Side-chain replacements in a minibinder against sigma-70 region 4

The starting design is a 77-residue minibinder that lays its first strand alongside a strand of its target, sigma-70 region 4 type 2 from Bacillota.

Target sequence: MRIEIRGAERLSFRERQVVVLKETGYSTEAIARRLGLAPGTVATLYNRARSKGYEVVIVIDGDPLRLFGEGDEDAPDEGPAGPGGTGADGTEGP

Starting design: SPNRTILNLRRLRKAFPKDFAGLGKDGTFQEKGRPALGIIVKQIARERGLSKKKAEKLYRYILKELGKAVPEFAANN

Folding the sequences together gives this model.
């Protein structure tokens, strides 16, 4: 399993640094100290990155059902894969 | 890979804010919003044709692996 930034090629070097730290839970002040930047500069970089429409995605390689299914032989899940409901509010999303 | 699964983090946080509230905070992952887990397990079981037990295992695996992947992502970028 890995985490990737879609649209990272549209981000400046500083914008990417800020995005990584922000998406991993660092505060603006913590980012500013870590990168040697003013907090206002961090906020500006983040706002610019957001306007460029990057997305953070979680990528799972292989078949995750095999990790639990050694000796557990439920039917393969080939069914309603690919619903557009990922990120849906409430009980209807995965 | 034909078995690759791709999940959008912003969409997950929007749909399940309690379950993903702690994802990436302070460079660590912590599971939040445990009441929503039962809803997600039921939905996974319905959509994937899985037993409830297997769907819960898959969800728990995803959350556990995210707790490992977030610090690695932060360190490698």
């Amino acid at each position: 399993m890995r985490i990737e930034i879609r649209g990272a090629e549209r981000l400046s070097f500083r914008e990417r640094q800020v995005v990584v730290l922000k998406e991993t839970g660092y505060s603006t002040e913590a980012i500013a100290r870590r990168l040697g930047l003013a907090p206002g500069t961090v906020a500006t970089l983040y706002n610019r990155a957001r306007s460029k429409g990057y997305e953070v995605v979680i990528v799972i390689d292989g078949d995750p059902l095999r990790l639990f299914g050694e000796g557990d032989e439920d039917a393969p899940d080939e069914g309603p894969a690919g619903p557009g409901g990922t990120g849906a509010d409430g009980t209807e999303g995965p | 890979s034909p078995n690759r699964t791709i999940l959008n983090l912003r969409r997950l946080r929007k749909a399940f804010p309690k379950d993903f509230a702690g994802l990436g905070k302070d460079g660590t992952f912590q599971e939040k919003g445990r009441p929503a887990l039962g809803i997600i397990v039921k939905q996974i079981a319905r959509e994937r044709g899985l037993s409830k037990k297997k769907a819960e295992k898959l969800y728990r695996y995803i959350l556990k692996e995210l707790g490992k992947a977030v610090p690695e992502f932060a360190a490698n970028n």

Binder Thr5, Leu7 and Leu9 form backbone hydrogen bonds with target Ile60, Ile58 and Val56, while the binder's third helix covers target Met1, Pro64, Leu65 and Phe68. All structures and binding changes described here are computed predictions, not measurements. Each step is compared with the baseline, the best design so far.

Step 1. I6L and K57D replace a strand residue resting on target Val57 and a third-helix residue against target Phe68. The binder is predicted to hold the target more loosely than the baseline does. No reliable pose emerges, so contacts cannot explain the loss.

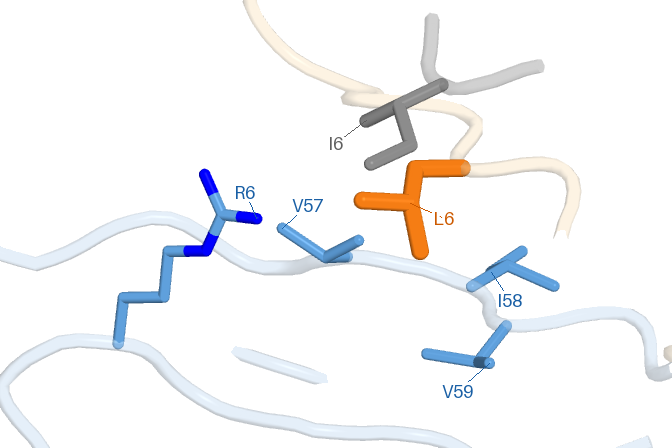
I6L near target Val57, Ile58 and Val59, with the old side chain gray, the new one orange and target residues blue. These views use one predicted model apiece and draw its polar contacts as dashes; only those that persist from model to model count as bonds in the text.

Step 2. L7S and R13Y replace the leucine paired with target Ile58 and an arginine salt-bridged to target Glu23. The computed verdict is detrimental. The pose is uncertain, but a less stable strand or the missing charge could be responsible.

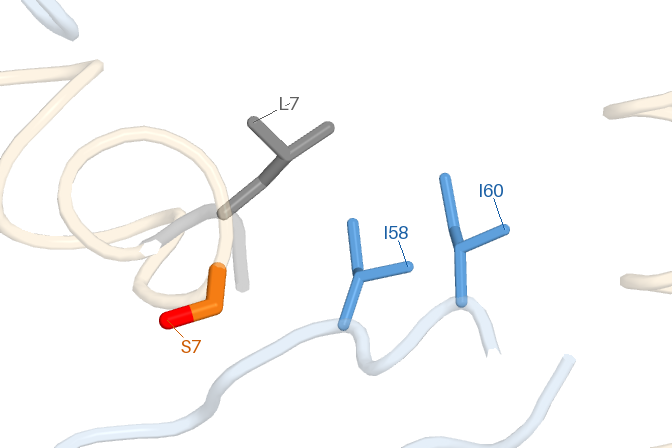
L7S, overlaid on the baseline pose, beside target Ile58 and Ile60.

Step 3. R10A removes an arginine that hydrogen-bonds to target Tyr54, and F16H changes a loop residue without steady target contact. Predicted binding is weaker than for the baseline. The binder cannot be placed confidently, possibly because alanine lacks a hydrogen-bonding side chain.

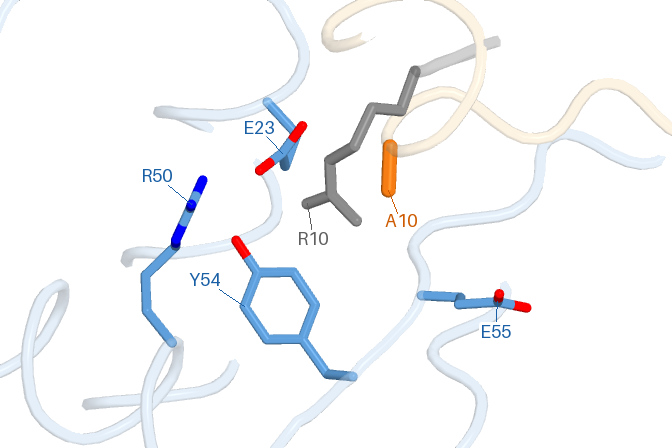
R10A with target Glu23, Arg50, Tyr54 and Glu55.

Step 4. N8M alters a strand residue grazing target Glu55 to Val57, and K25Q a loop residue backbone-bonded to target Thr24. The modelled hold is looser than the baseline's. Without a dependable pose, the cause remains open. The starting design is still the baseline.

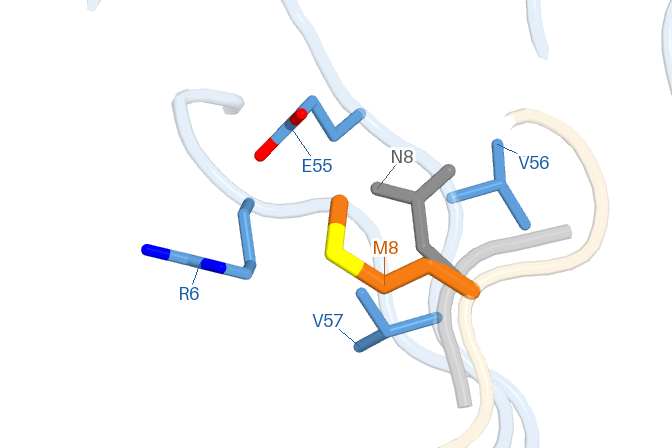
N8M, overlaid on the baseline pose, near target Glu55, Val56 and Val57.

Step 5. G27A changes a loop glycine that brushes target Tyr26, and I40Y a second-helix residue with no lasting target contact. The computed verdict is strongly beneficial. Tyr40 lies against target Ile60 and Pro64, and in the shifted pose binder Phe29 reaches target Ile3. The larger ring plausibly fills a hydrophobic gap, although its effect is not separated from that of G27A. Both replacements enter the baseline.

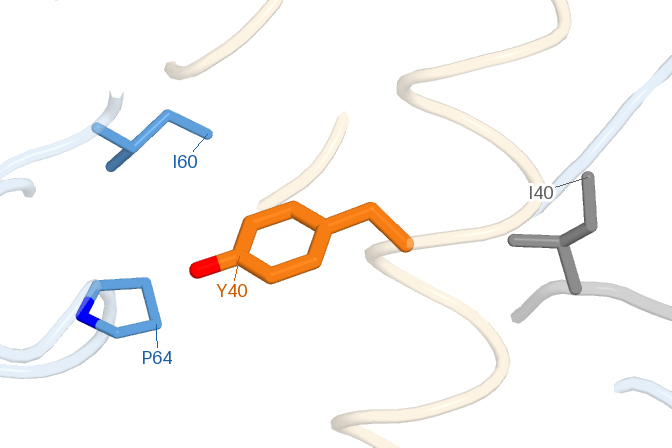
I40Y beside target Ile60 and Pro64, with the old binder overlaid on the new pose.

Step 6. R11Y and Y59F replace helical residues, the first just reaching target Glu55 and the second making no steady contact. Predicted binding is far weaker than for the baseline. Neither new side chain engages the target, yet the binder moves and its Phe29 leaves target Ile3. The effect appears indirect.

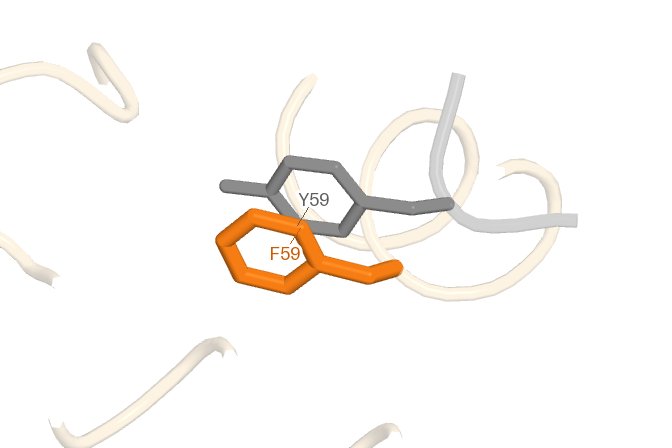
Y59F, with the old binder overlaid on the new pose and no target residue close enough to draw.

Step 7. N8D replaces an asparagine that now hydrogen-bonds to target Glu55 and rests on Val57; D26Y changes a loop residue skimming target Tyr46 and Arg50. The binder is expected to hold on much more loosely than the baseline. No trustworthy pose results, though repulsion between Asp8 and target Glu55 may contribute.

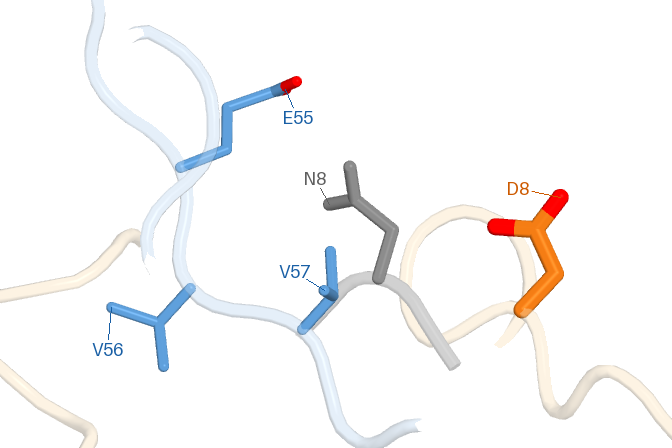
N8D, overlaid on the baseline pose, near target Glu55, Val56 and Val57.

Step 8. I62V shortens a third-helix residue now only grazing target Met1 and Pro64, and A69Q lengthens a loop residue against target Met1 and Ile3. The computed verdict is beneficial. Val62 settles on target Met1, while Gln69 keeps alanine's contacts and hydrogen-bonds to that methionine's backbone. Binder Phe29 gains a backbone hydrogen bond, and Lys32 a salt bridge, with target Glu23. Together the replacements may secure the target's amino terminus, and both are carried forward.

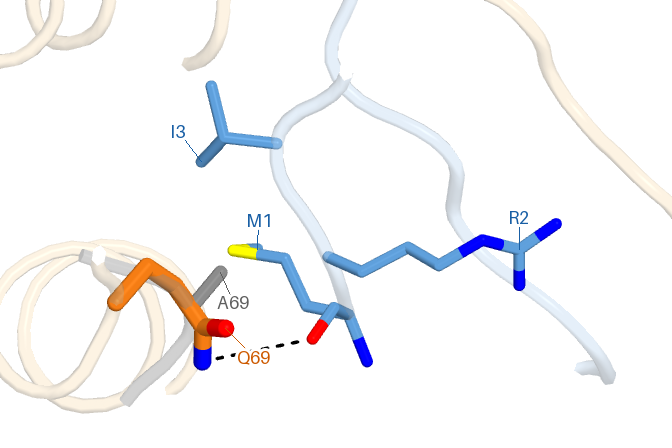
A69Q with target Met1, Arg2 and Ile3.

Step 9. R4I and R48K replace arginines salt-bridged to target Asp61 and Asp63 and lying against Val59 and Leu65, respectively. Predicted binding is about the same as for the baseline, which is retained. Ile4 makes only glancing contact, and Lys48 stays on target Leu65. Both bridges seem dispensable, unless new packing elsewhere offsets their loss.

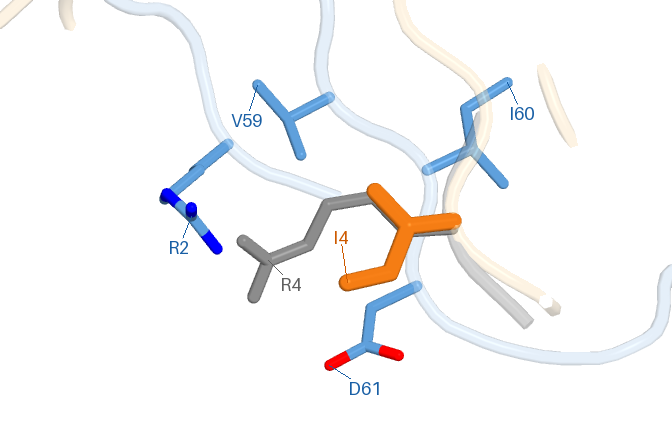
R4I with target Arg2, Val59, Ile60 and Asp61.

Step 10. S51Y changes a loop serine with no steady partner, and L66Y a third-helix leucine lightly touching target Met1, Ile3 and Ile58. The modelled hold is far looser than the baseline's. Tyr66 presses on those residues and Tyr51 meets target Gly79 and Pro80, but the pose shifts and the bonds to target Glu23 gained in step 8 disappear. The added bulk may displace the binder.

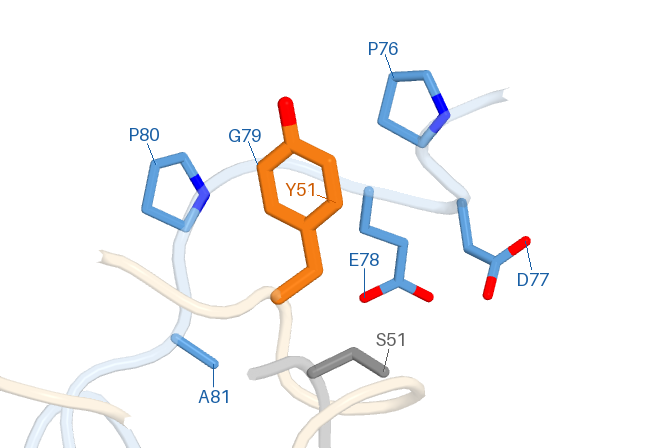
S51Y beside the target stretch from Pro76 to Ala81.

Step 11. R10I and Q69M replace residues that hydrogen-bond to the target backbone at Tyr54 and Met1, respectively. The computed verdict is strongly detrimental. Both new side chains still touch those partners, but the pose changes and binder Pro71 leaves target Ile3 and Ile5. Nonpolar contact apparently cannot substitute for one or both hydrogen bonds.

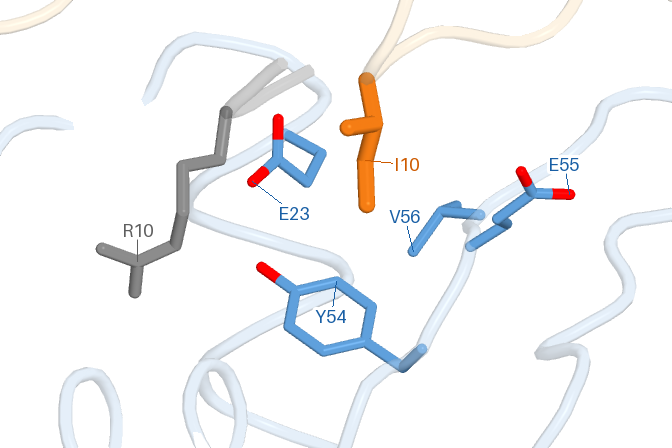
R10I near target Glu23, Tyr54 and Glu55, with the old binder overlaid on the new pose.

Step 12. K54N alters a third-helix lysine brushing target Phe68, and V70I a loop valine grazing target Ile3. Predicted binding is much weaker than for the baseline. Both contacts become closer, and Ile70 also meets target Thr24. However, the binder shifts and loses bonds to target Tyr54 and Glu23, which probably outweighs the extra packing.

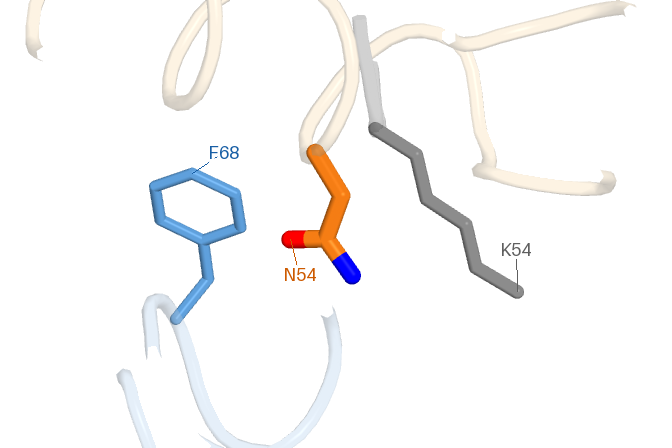
K54N beside target Phe68, with the old binder overlaid on the new pose.

Step 13. R4K replaces the arginine bridged to target Asp61, and R11E the one just reaching target Glu55. The binder is predicted to hold on about as tightly as the baseline, which stays. Lys4 loses the bridge but remains on target Val59, and Glu11 sits near the like-charged target Glu55. Charge at these positions seems to matter little.

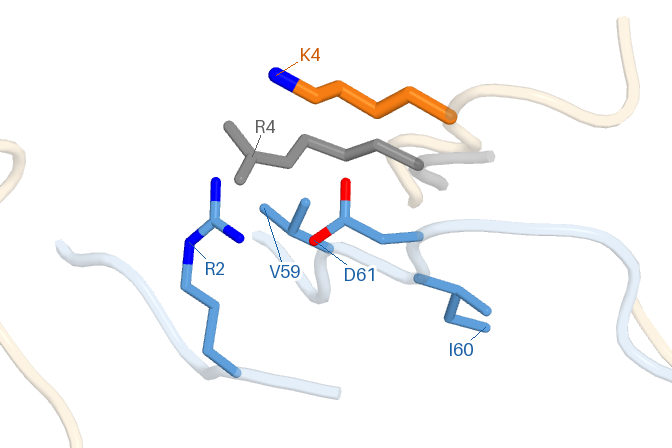
R4K with target Arg2, Val59, Ile60 and Asp61.

Step 14. I44M changes a second-helix residue lacking steady contact, and A74R a loop residue backbone-bonded to target Ile5. The computed verdict is inconsequential, and neither is kept. Met44 reaches target Leu65, while Arg74 trades the backbone bond for contact with target Glu4, near the like-charged Arg2. Gains and losses may cancel.

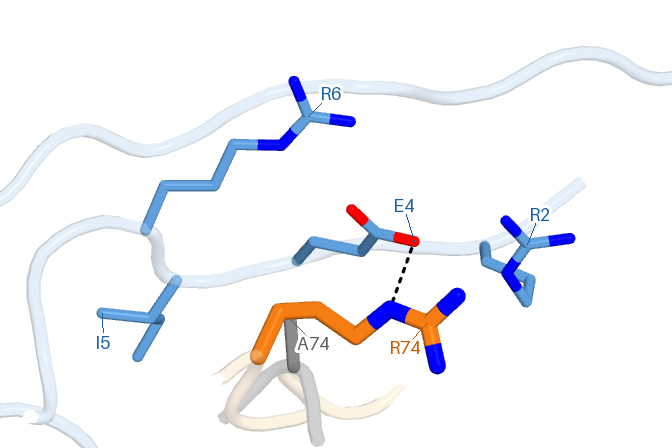
A74R with target Arg2, Glu4, Ile5 and Arg6.

Step 15. F29D replaces a second-helix ring lying against target Ile3, Glu23 and Thr24; E72N changes a loop residue backbone-paired with target Ile3 and Ile5. Predicted binding is far weaker than for the baseline. In the altered pose, Asp29 brings negative charge beside target Glu23, and Asn72 has no steady partner. Repulsion, the missing ring and the lost pairing could each contribute.

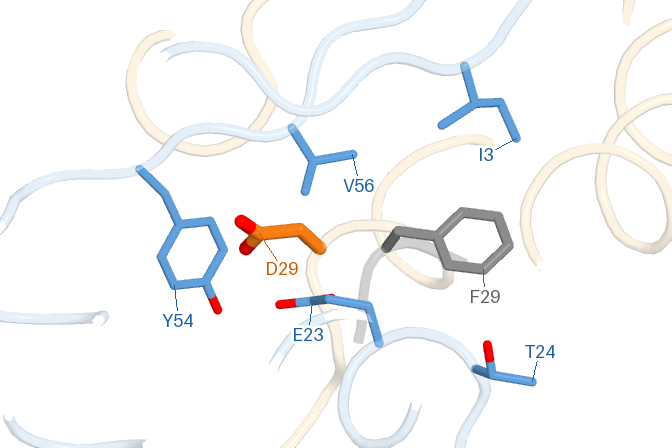
F29D with target Ile3, Glu23, Thr24 and Val56.

Step 16. L66P replaces the helical leucine skimming target Met1, Ile3 and Ile58, and A74E the alanine paired with target Ile5. The modelled hold is looser than the baseline's. Neither new residue keeps steady contact, and the repositioned binder loses bonds to target Glu23. Since position 74 tolerates arginine in step 14, helix disruption by proline is a likely, though unisolated, cause.

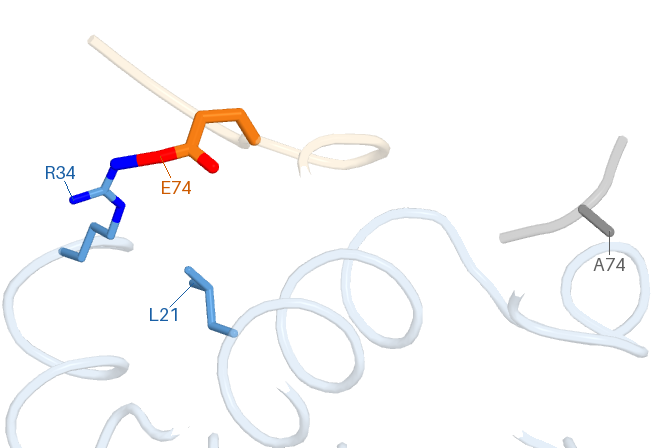
A74E with target Leu21 and Arg34, the old binder overlaid on the new pose.

The best design overall is that of step 8, which carries G27A, I40Y, I62V and A69Q. It has a confidently modelled interface and is predicted to bind far better than the start.

Final design: SPNRTILNLRRLRKAFPKDFAGLGKDATFQEKGRPALGIYVKQIARERGLSKKKAEKLYRYVLKELGKQVPEFAANN

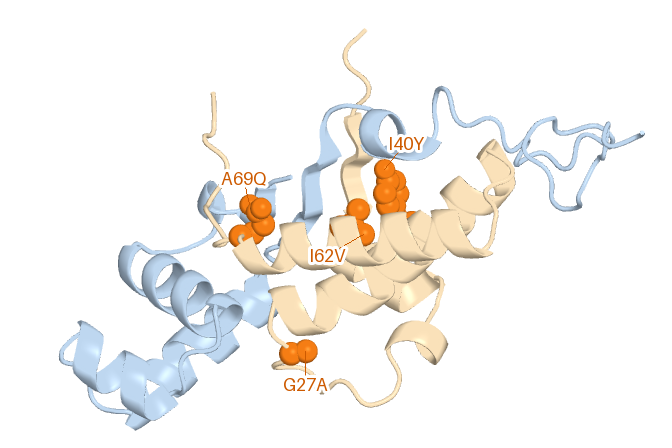
The final complex, with the target pale blue, the binder pale orange and side chains that differ from the start as orange spheres.

The predictions favor a binder that pairs its backbone with two target strands: positions 5, 7 and 9 with target Ile60, Ile58 and Val56, and positions 72 and 74 with target Ile3 and Ile5. They favor aromatic side chains at binder position 40, over target Ile60 and Pro64, and at 29, against target Ile3 and Thr24. Compact Val62 and hydrogen-bonding Gln69 suit target Met1, while binder Asn8, Arg10 and Lys32 supply polar partners for target Glu55, the Tyr54 backbone and Glu23. Binder positions 4, 44 and 48 appear tolerant.

The predictions disfavor acidic residues at binder positions 8 and 29, nonpolar ones at 10, tyrosine or proline at 66, and extra packing that comes at the cost of the bonds to target Glu23. Because every step combines two replacements, each single-position preference remains an inference.